# Swapping side chains in a nanobody against an ABM domain-containing protein

Target, an ABM domain-containing protein from Rhodobacterales: MSKHVAEIVTFKLADGVSPADFTALMQRTEGFVRAQDGFVTRQLSQSEDGSWTDYVVWKDMATAQKVAQEFMQQDFTPEVMAAIAPDSASMRHEEVLWQMAP

Starting nanobody, numbered sequentially along the chain: QVQLVESGGGLVRTGGSLRLSCAASGSDGRLPMWKWYRQAPGLQREWIATIAIFRLAVYASSVEGRFTGSRENEETVYLYLNNLEPEDTAVYYCEVYDAKEKRYYWGQGTQVTVSS

Backbone model:
């Protein structure tokens, strides 16, 4: 009965962090995210203005909340937080009303 | 080397509120993640809150809905303690991660005492 939830985080990189280094850093989170029972899909992208988007779809809001709490406890998390420019990030959750895939 | 000082503890009656602060000095880098712990007499230190950049905060279930953390600036965080109960009596500690040195620092703690 629960709808899928998109968790959308937008941010800028901290000074001195290259796109390639940040991408590699975020790839260190793959095992943790993939292991979550309610994980659906994830993509990381960058716009031309230098803004980044981490777009994750979870099976429901309860899963999104549980994963957020567990994410804050992982060994990679301090480095991820250090790589994001202070006060540049925002996060929102949206109900997924329709999905399409090949 | 980062030094942390917690403050704002004290004696308060059941149902009361306090604001704890944790102030860092001596940092030459970013402090992206802050944690609050507490230790009651005879018990092990208990994690109670994590406060990160972009206003992410997570709480232990024992304090969720009653305690709120906030980041004031790069070197100061607060922990608002509301609806306090005698079981909240403890020494409260903060911990911060220094991203430049890639190490954690602890404060000396601030005592919170909740009377009936």
């Amino acid at each position: 009965m629960s709808k899928h939830v998109a968790e959308i985080v937008t941010f800028k990189l901290a000074d001195g962090v290259s796109p390639a280094d940040f991408t590699a850093l975020m790839q260190r989170t793959e095992g943790f995210v993939r292991a979550q029972d309610g994980f659906v899909t994830r993509q990381l992208s960058q716009s031309e203005d230098g803004s980044w988007t981490d777009y994750v779809v979870w099976k429901d809001m309860a899963t999104a909340q549980k994963v957020a709490q567990e994410f804050m406890q992982q060994d990679f998390t301090p480095e991820v937080m250090a790589a994001i420019a202070p006060d540049s990030a925002s996060m929102r959750h949206e109900e997924v009303l329709w999905q399409m895939a090949p | 080397q980062v030094q942390l000082v917690e403050s704002g503890g004290g004696l308060v009656r059941t149902g009361g509120s306090l604001r704890l602060s944790c102030a860092a000095s001596g940092s030459d880098g970013r402090l992206p993640m802050w944690k609050w712990y507490r230790q009651a007499p005879g018990l092990q230190r208990e994690w109670i809150a994590t406060i990160a950049i972009f206003r992410l905060a997570v709480y232990a279930s024992s304090v969720e809905g009653r305690f709120t953390g906030s980041r004031e600036n790069e070197e100061t965080v607060y922990l608002y303690l509301n609806n306090l109960e005698p079981e909240d009596t403890a020494v409260y500690y903060c911990e911060v991660y220094d991203a430049k040195e890639k190490r954690y620092y602890w404060g000396q703690g601030t005592q919170v005492t909740v009377s009936s």

All structures and outcomes here are computed rather than measured, with each swap's effect inferred from a predicted interface.

## Round 1: p.Tyr97Met

The CDR3 swap p.Tyr97Met is predicted to diminish binding, so the starting design remains the running best. Both side chains lie against the target's Pro78, and binder Met33 even gains a contact with target Met81. A flat aromatic ring may cover proline better than a flexible methionine does.

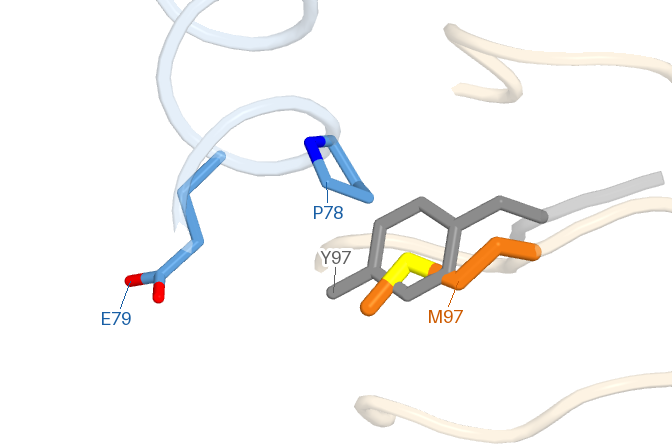
The swap p.Tyr97Met, with the old side chain in gray, the new one in orange, and target Pro78 and Glu79 in blue. Only one of the repeated predictions is pictured each time, with dashes for its possible hydrogen bonds; a bond that most other predictions lack is treated as absent in the text.

## Round 2: p.Ala52Glu, p.Leu56Ile, p.Tyr97Phe

Together, p.Ala52Glu, p.Leu56Ile and p.Tyr97Phe underperform in silico and are dropped. The variant cannot be placed reliably, so only the old contacts offer clues. Binder Ala52 sits against target Met72 and Met81, where a charged glutamate would plausibly be costly to bury. The other swaps, beside the target's Met91 and Pro78, may also contribute.

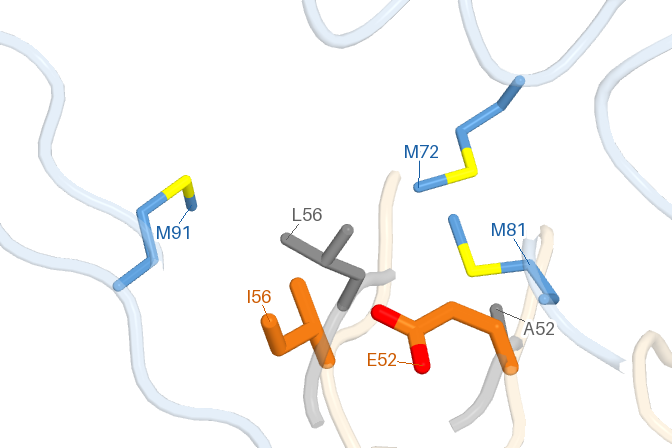
The swaps p.Ala52Glu and p.Leu56Ile with target Met72, Met81 and Met91.

## Round 3: p.Met33Leu, p.Ile53Ala, p.Arg103Lys

The set p.Met33Leu, p.Ile53Ala and p.Arg103Lys is predicted to boost binding and becomes the running best. In CDR1, Leu33 keeps methionine's contacts with target Thr77 and Pro78. In CDR2, Ala53 gives up isoleucine's hold on target Met81 and Ile84, while binder position 103 has no lasting contact either way.

Nearby, binder Leu56 replaces Phe54 against target Ala89, and binder Val58 reaches target Ala68. This resettling of CDR2 may help, but no single swap can take the credit.

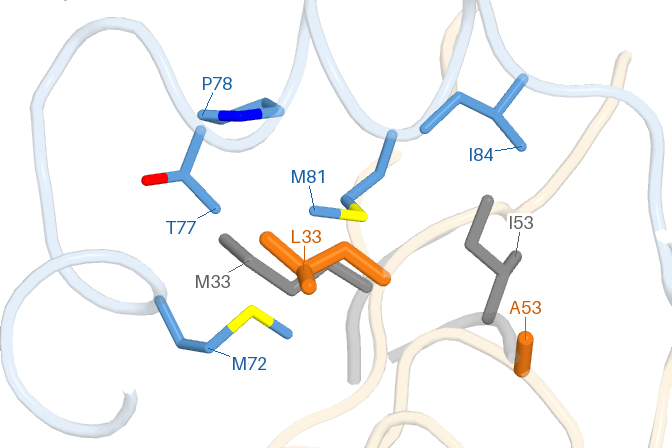
The swaps p.Met33Leu and p.Ile53Ala with target Thr77, Pro78, Met81 and Ile84.

## Round 4: p.Arg30Asn, p.Leu33Ile, p.Tyr59Leu

Predicted binding diminishes with p.Arg30Asn, p.Leu33Ile and p.Tyr59Leu, and none is kept. Binder Arg30 hydrogen-bonds to the backbone of target Ala82, a residue the shorter asparagine only grazes. Binder Ile33 keeps target Pro78 but loses Thr77, and binder Leu56 leaves target Ala89. These losses probably matter more than the change at binder position 59, whose bond to target Gln69 uses the main chain and survives.

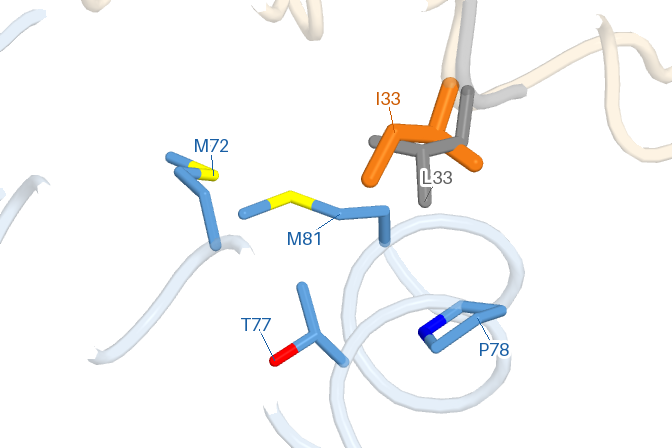
The swap p.Leu33Ile with target Met72, Thr77, Pro78 and Met81.

## Round 5: p.Arg30Tyr, p.Ala52Pro

Pairing p.Arg30Tyr with p.Ala52Pro is predicted to diminish binding sharply, leaving the running best unchanged. No trustworthy complex emerges. The pair replaces the arginine bonded to target Ala82 and the alanine beside target Met81. Proline restricts the backbone and lacks an amide hydrogen, so it may distort CDR2.

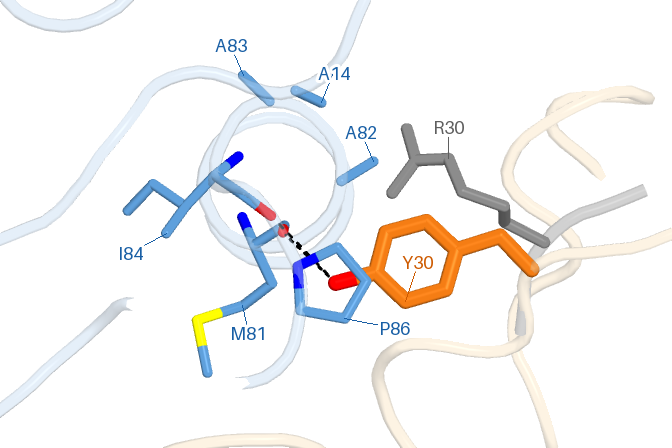
The swap p.Arg30Tyr with target Ala82, Ile84 and Pro86.

## Round 6: p.Leu33Tyr, p.Tyr97Arg

The variant with p.Leu33Tyr and p.Tyr97Arg underperforms the running best in silico and is set aside. Binder Tyr33 retains target Thr77 and Pro78 and adds a hydrogen bond to the backbone of target Met72. Binder Arg97 still meets target Pro78. These contacts do not explain the decline, though extra bulk at 33 or the lost ring at 97 could.

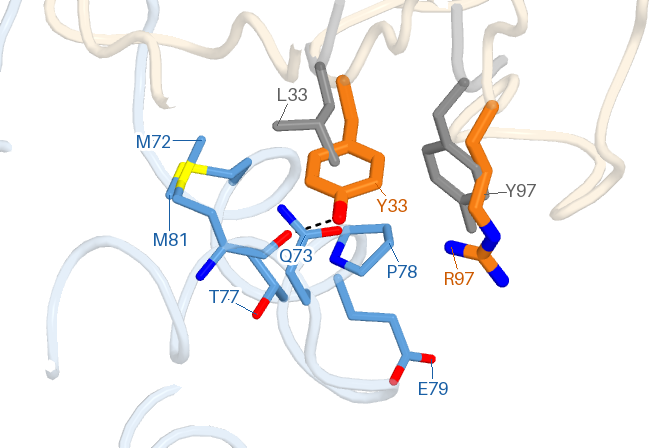
The swaps p.Leu33Tyr and p.Tyr97Arg with target Met72, Thr77, Pro78 and Glu79.

## Round 7: p.Lys35Arg, p.Ala52Ser

With p.Lys35Arg and p.Ala52Ser, the design underperforms by a wide margin in silico, and both are discarded. Beforehand, binder Lys35 lightly brushes target Met72 and Gln73, and binder Ala52 faces target Met81. The new arrangement is too uncertain to read, but a broader charged group or a hydroxyl might sit poorly beside these methionines.

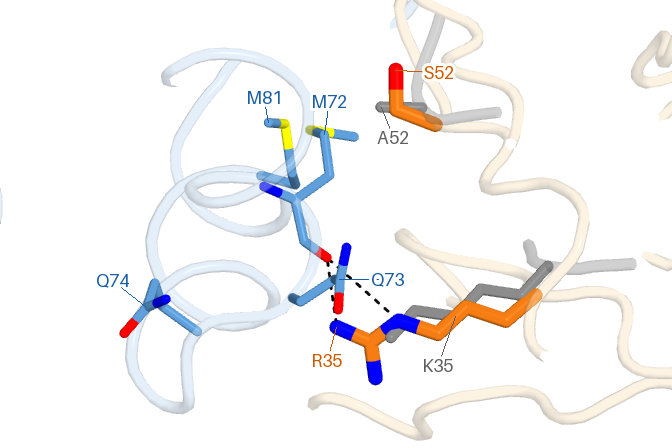
The swaps p.Lys35Arg and p.Ala52Ser with target Met72, Gln73 and Met81.

## Round 8: p.Tyr59Val, p.Tyr97Leu

The swaps p.Tyr59Val and p.Tyr97Leu are predicted to diminish binding greatly, so the running best stands. The nanobody's placement becomes unreliable. Leucine removes the ring facing target Pro78, and valine, which branches close to the main chain, might disturb the binder's backbone bond to target Gln69.

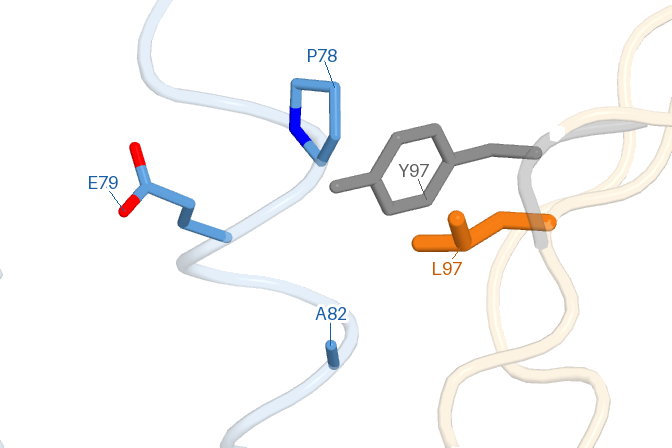
The swap p.Tyr97Leu with target Pro78, Glu79 and Ala82.

## Round 9: p.Arg30Tyr, p.Tyr59Met

The combination of p.Arg30Tyr and p.Tyr59Met outperforms the running best in silico and replaces it. Binder Tyr30 trades arginine's hydrogen bond to target Ala82 for one to the backbone of target Ile84, and rests against Ala82 and Pro86. Tyrosine seems suited to this nonpolar patch with accessible backbone. Binder Met59 preserves the main-chain bond to target Gln69.

Elsewhere, binder Lys35 now bonds to the backbone of target Met72, binder Arg55 forms a salt bridge with target Asp87, and binder Leu56 reaches target Ser90. Since Tyr30 also appears in round 5, proline is the likelier cause of that decline.

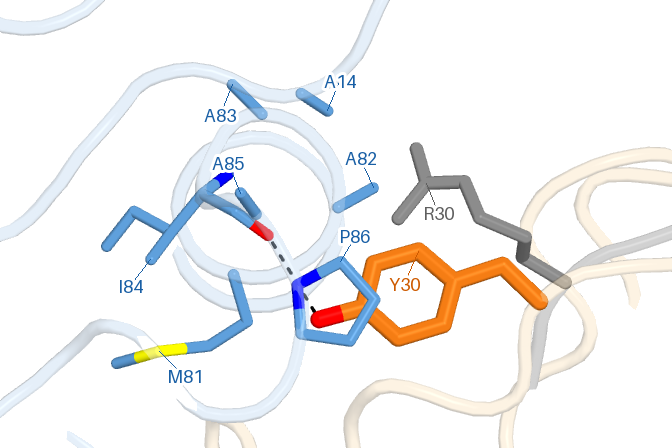
The swap p.Arg30Tyr with target Ala82, Ile84, Ala85 and Pro86.

## Round 10: p.Thr50Ile

On its own, p.Thr50Ile is predicted to diminish binding steeply and is not kept. This CDR2 threonine lies against target Met72, and the larger isoleucine extends to Gln73 as well. Its neighbors lose out: binder Lys35 and Ala52 part from target Met72, and binder Trp47 from target Gln69.

Binder Phe54 gains target Met81 and Ala89, and binder Arg71 pairs with target Asp87, but this does not compensate. The added bulk may push the nanobody into a poorer fit.

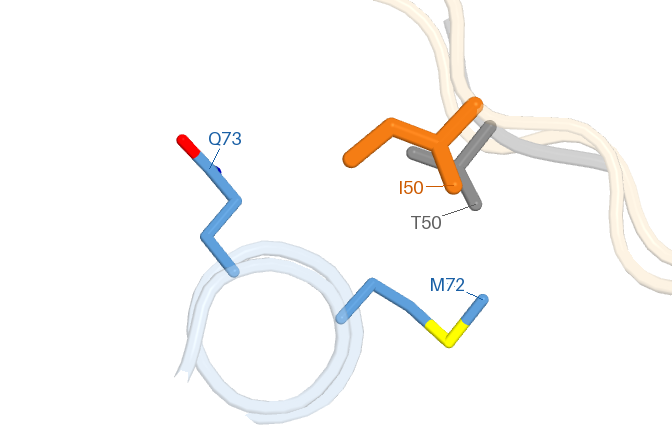
The swap p.Thr50Ile with target Met72 and Gln73.

## Round 11: p.Ala53Val

The swap p.Ala53Val is predicted to boost binding and joins the running best. Where alanine only skims the surface, valine nestles against target Met81, Ile84 and Ala89. Binder Ala99 also gains target Ala82, although binder Ala52 loses target Met72. Valine probably fills a hydrophobic hollow that alanine leaves open. It is not compared directly with the original isoleucine.

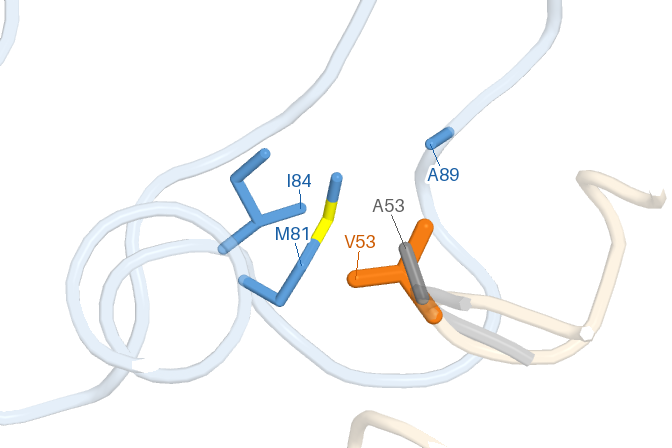
The swap p.Ala53Val with target Met81, Ile84 and Ala89.

## Round 12: p.Pro32Val, p.Thr50Val, p.Phe54His

The trio p.Pro32Val, p.Thr50Val and p.Phe54His underperforms heavily in silico and is dropped. Binder Val32 keeps target Met81 but loses proline's contact with Ala82. Binder Val50 still meets target Met72, while binder position 54 moves from target Asp87 to Met81 and Ala89.

Binder Val53 and Leu56 lose target Ile84 and Ser90, respectively, suggesting a looser fit along the target's loop and strand. As in round 10, a salt bridge from binder Arg71 to target Asp87 fails to offset the losses.

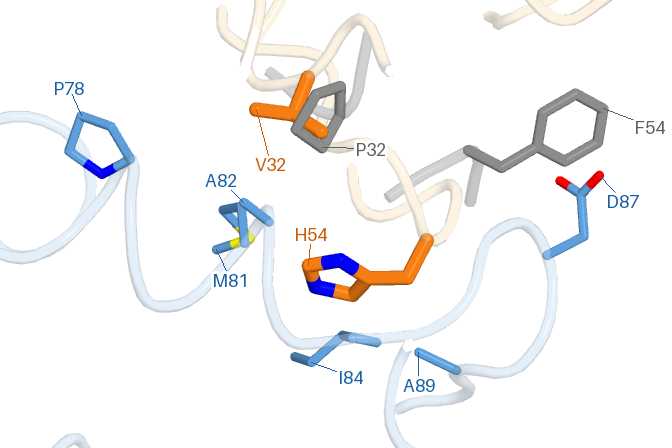
The swaps p.Pro32Val and p.Phe54His with target Met81, Ala82, Asp87 and Ala89.

## Round 13: p.Leu33Arg, p.Phe54Arg, p.Leu56Ser

Predicted binding diminishes sharply with p.Leu33Arg, p.Phe54Arg and p.Leu56Ser, so the running best stays. No dependable binding mode is found. Arginine at binder position 54 might suit target Asp87, but at 33 it brings charge to the surface around target Pro78. Serine is probably too small and polar to replace leucine across target Ala89, Ser90 and Met91.

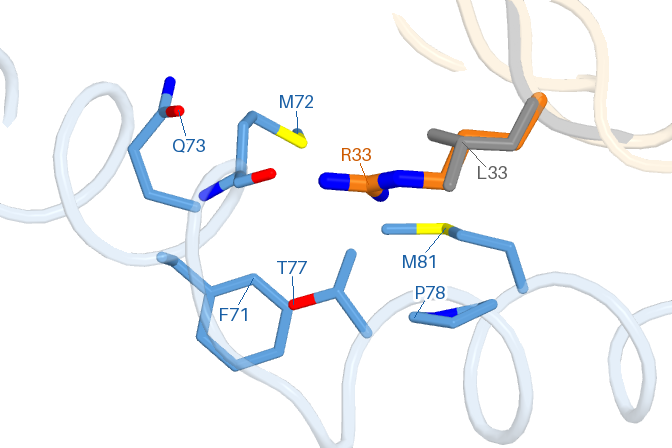
The swap p.Leu33Arg, overlaid on the earlier design's pose, with target Met72, Thr77, Pro78 and Met81.

## Round 14: p.Pro32Met, p.Leu33Arg, p.Lys35Leu

The CDR1 swaps p.Pro32Met, p.Leu33Arg and p.Lys35Leu greatly underperform in silico and are discarded. Again the complex is uncertain. The binder gives up a rigid proline against target Met81 and Ala82, a leucine against Thr77 and Pro78, and the amine bonded to the Met72 backbone. Arg33 is shared with round 13, which makes it a suspect without isolating it.

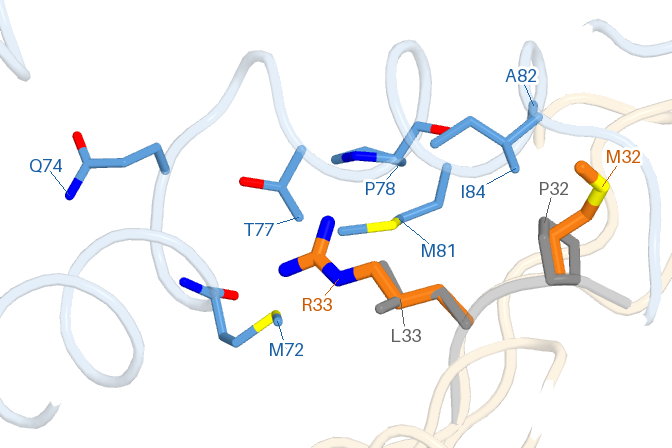
The swaps p.Leu33Arg and p.Pro32Met, overlaid on the earlier design's pose, with target Thr77, Pro78, Met81 and Ala82.

## Round 15: p.Phe54Leu, p.Tyr97Asn

Combining p.Phe54Leu with p.Tyr97Asn is predicted to diminish binding strongly, and neither is carried forward. Binder Leu54 meets target Ala89 instead of Asp87, while its neighbors Arg55 and Leu56 lose the salt bridge and target Ser90, respectively. Binder Asn97 still touches target Pro78, but binder Ala99 leaves target Ala82. Either aromatic ring may help position the residues around it.

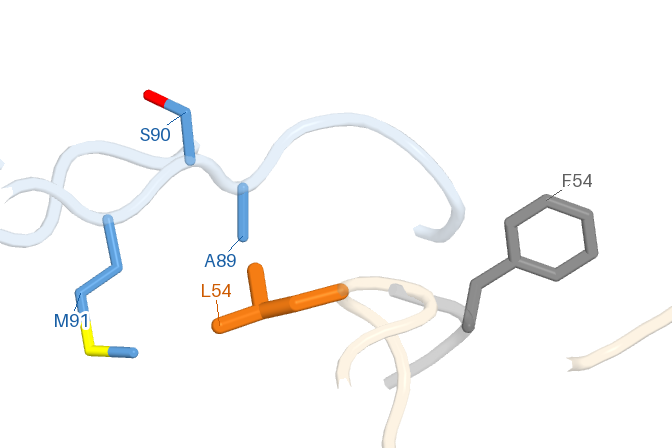
The swap p.Phe54Leu, with the old binder overlaid on the new pose, beside target Ala89, Ser90 and Met91.

## Round 16: p.Leu33Tyr

Alone, p.Leu33Tyr underperforms the running best by a large margin in silico and is not kept. Tyrosine retains target Thr77 and Pro78, adds Met81, and hydrogen-bonds to the Met72 backbone. However, binder Lys35 loses its own bond to that backbone, binder Phe54 shifts from target Asp87 to Val9 and Ala89, and binder Leu56 leaves target Ser90. The larger ring seems to win its contacts at the expense of the wider interface.

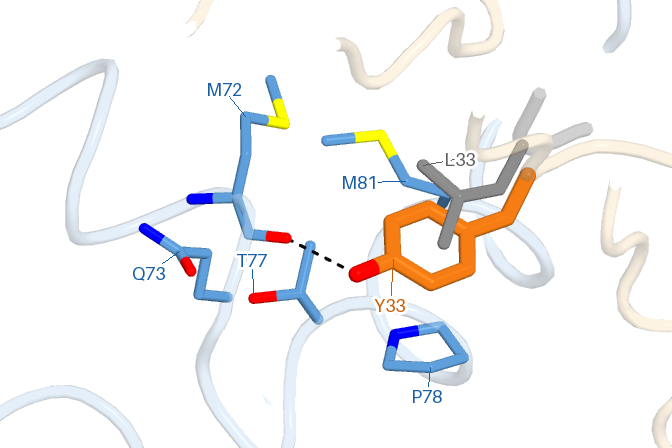
The swap p.Leu33Tyr with target Met72, Thr77, Pro78 and Met81.

## The overall best design

The design from round 11 is the overall best, carrying p.Arg30Tyr, p.Met33Leu, p.Ile53Val, p.Tyr59Met and p.Arg103Lys. It far outperforms the start in silico, although its interface is predicted with only moderate confidence.

Final sequence: QVQLVESGGGLVRTGGSLRLSCAASGSDGYLPLWKWYRQAPGLQREWIATIAVFRLAVMASSVEGRFTGSRENEETVYLYLNNLEPEDTAVYYCEVYDAKEKKYYWGQGTQVTVSS

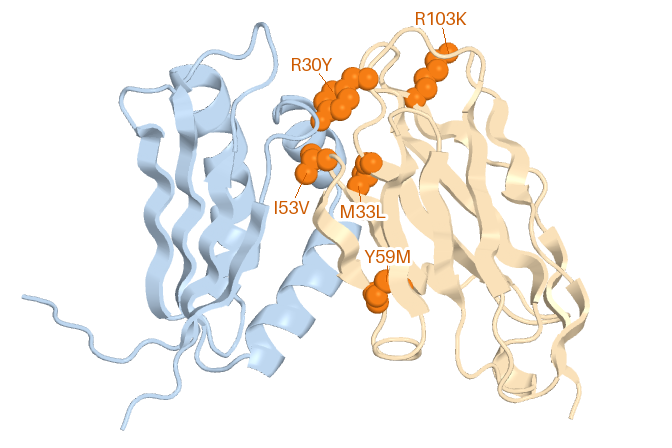
The final complex, with the target in pale blue, the binder in pale orange, and side chains that differ from the start as orange spheres.

## What this target wants from a binder

The predictions favor closely fitted side chains over the target's nonpolar Met72, Pro78, Met81 and Ile84. On the binder, that means rigid Pro32, medium-sized Leu33, small Thr50 and Ala52, compact hydrophobic Val53 and aromatic Tyr97. Binder Leu56 and Val58 extend the nonpolar cover toward target Met91 and Ala68. Single swaps support the choices at 33, 50, 53 and 97, while the rest depend on grouped swaps or modelled contacts.

Around this core, the predictions favor hydrogen bonds from binder Tyr30 and Lys35 to the target's backbone, with binder Phe54 and Arg55 beside target Asp87. Binder position 59 reaches target Gln69 through its main chain and accommodates tyrosine or methionine.

They disfavor tyrosine at binder position 33, isoleucine at 50 and loss of the ring at 97. More tentatively, they also disfavor charge at 33, anything larger than alanine at 52, and replacing Pro32, Lys35, Phe54 or Leu56.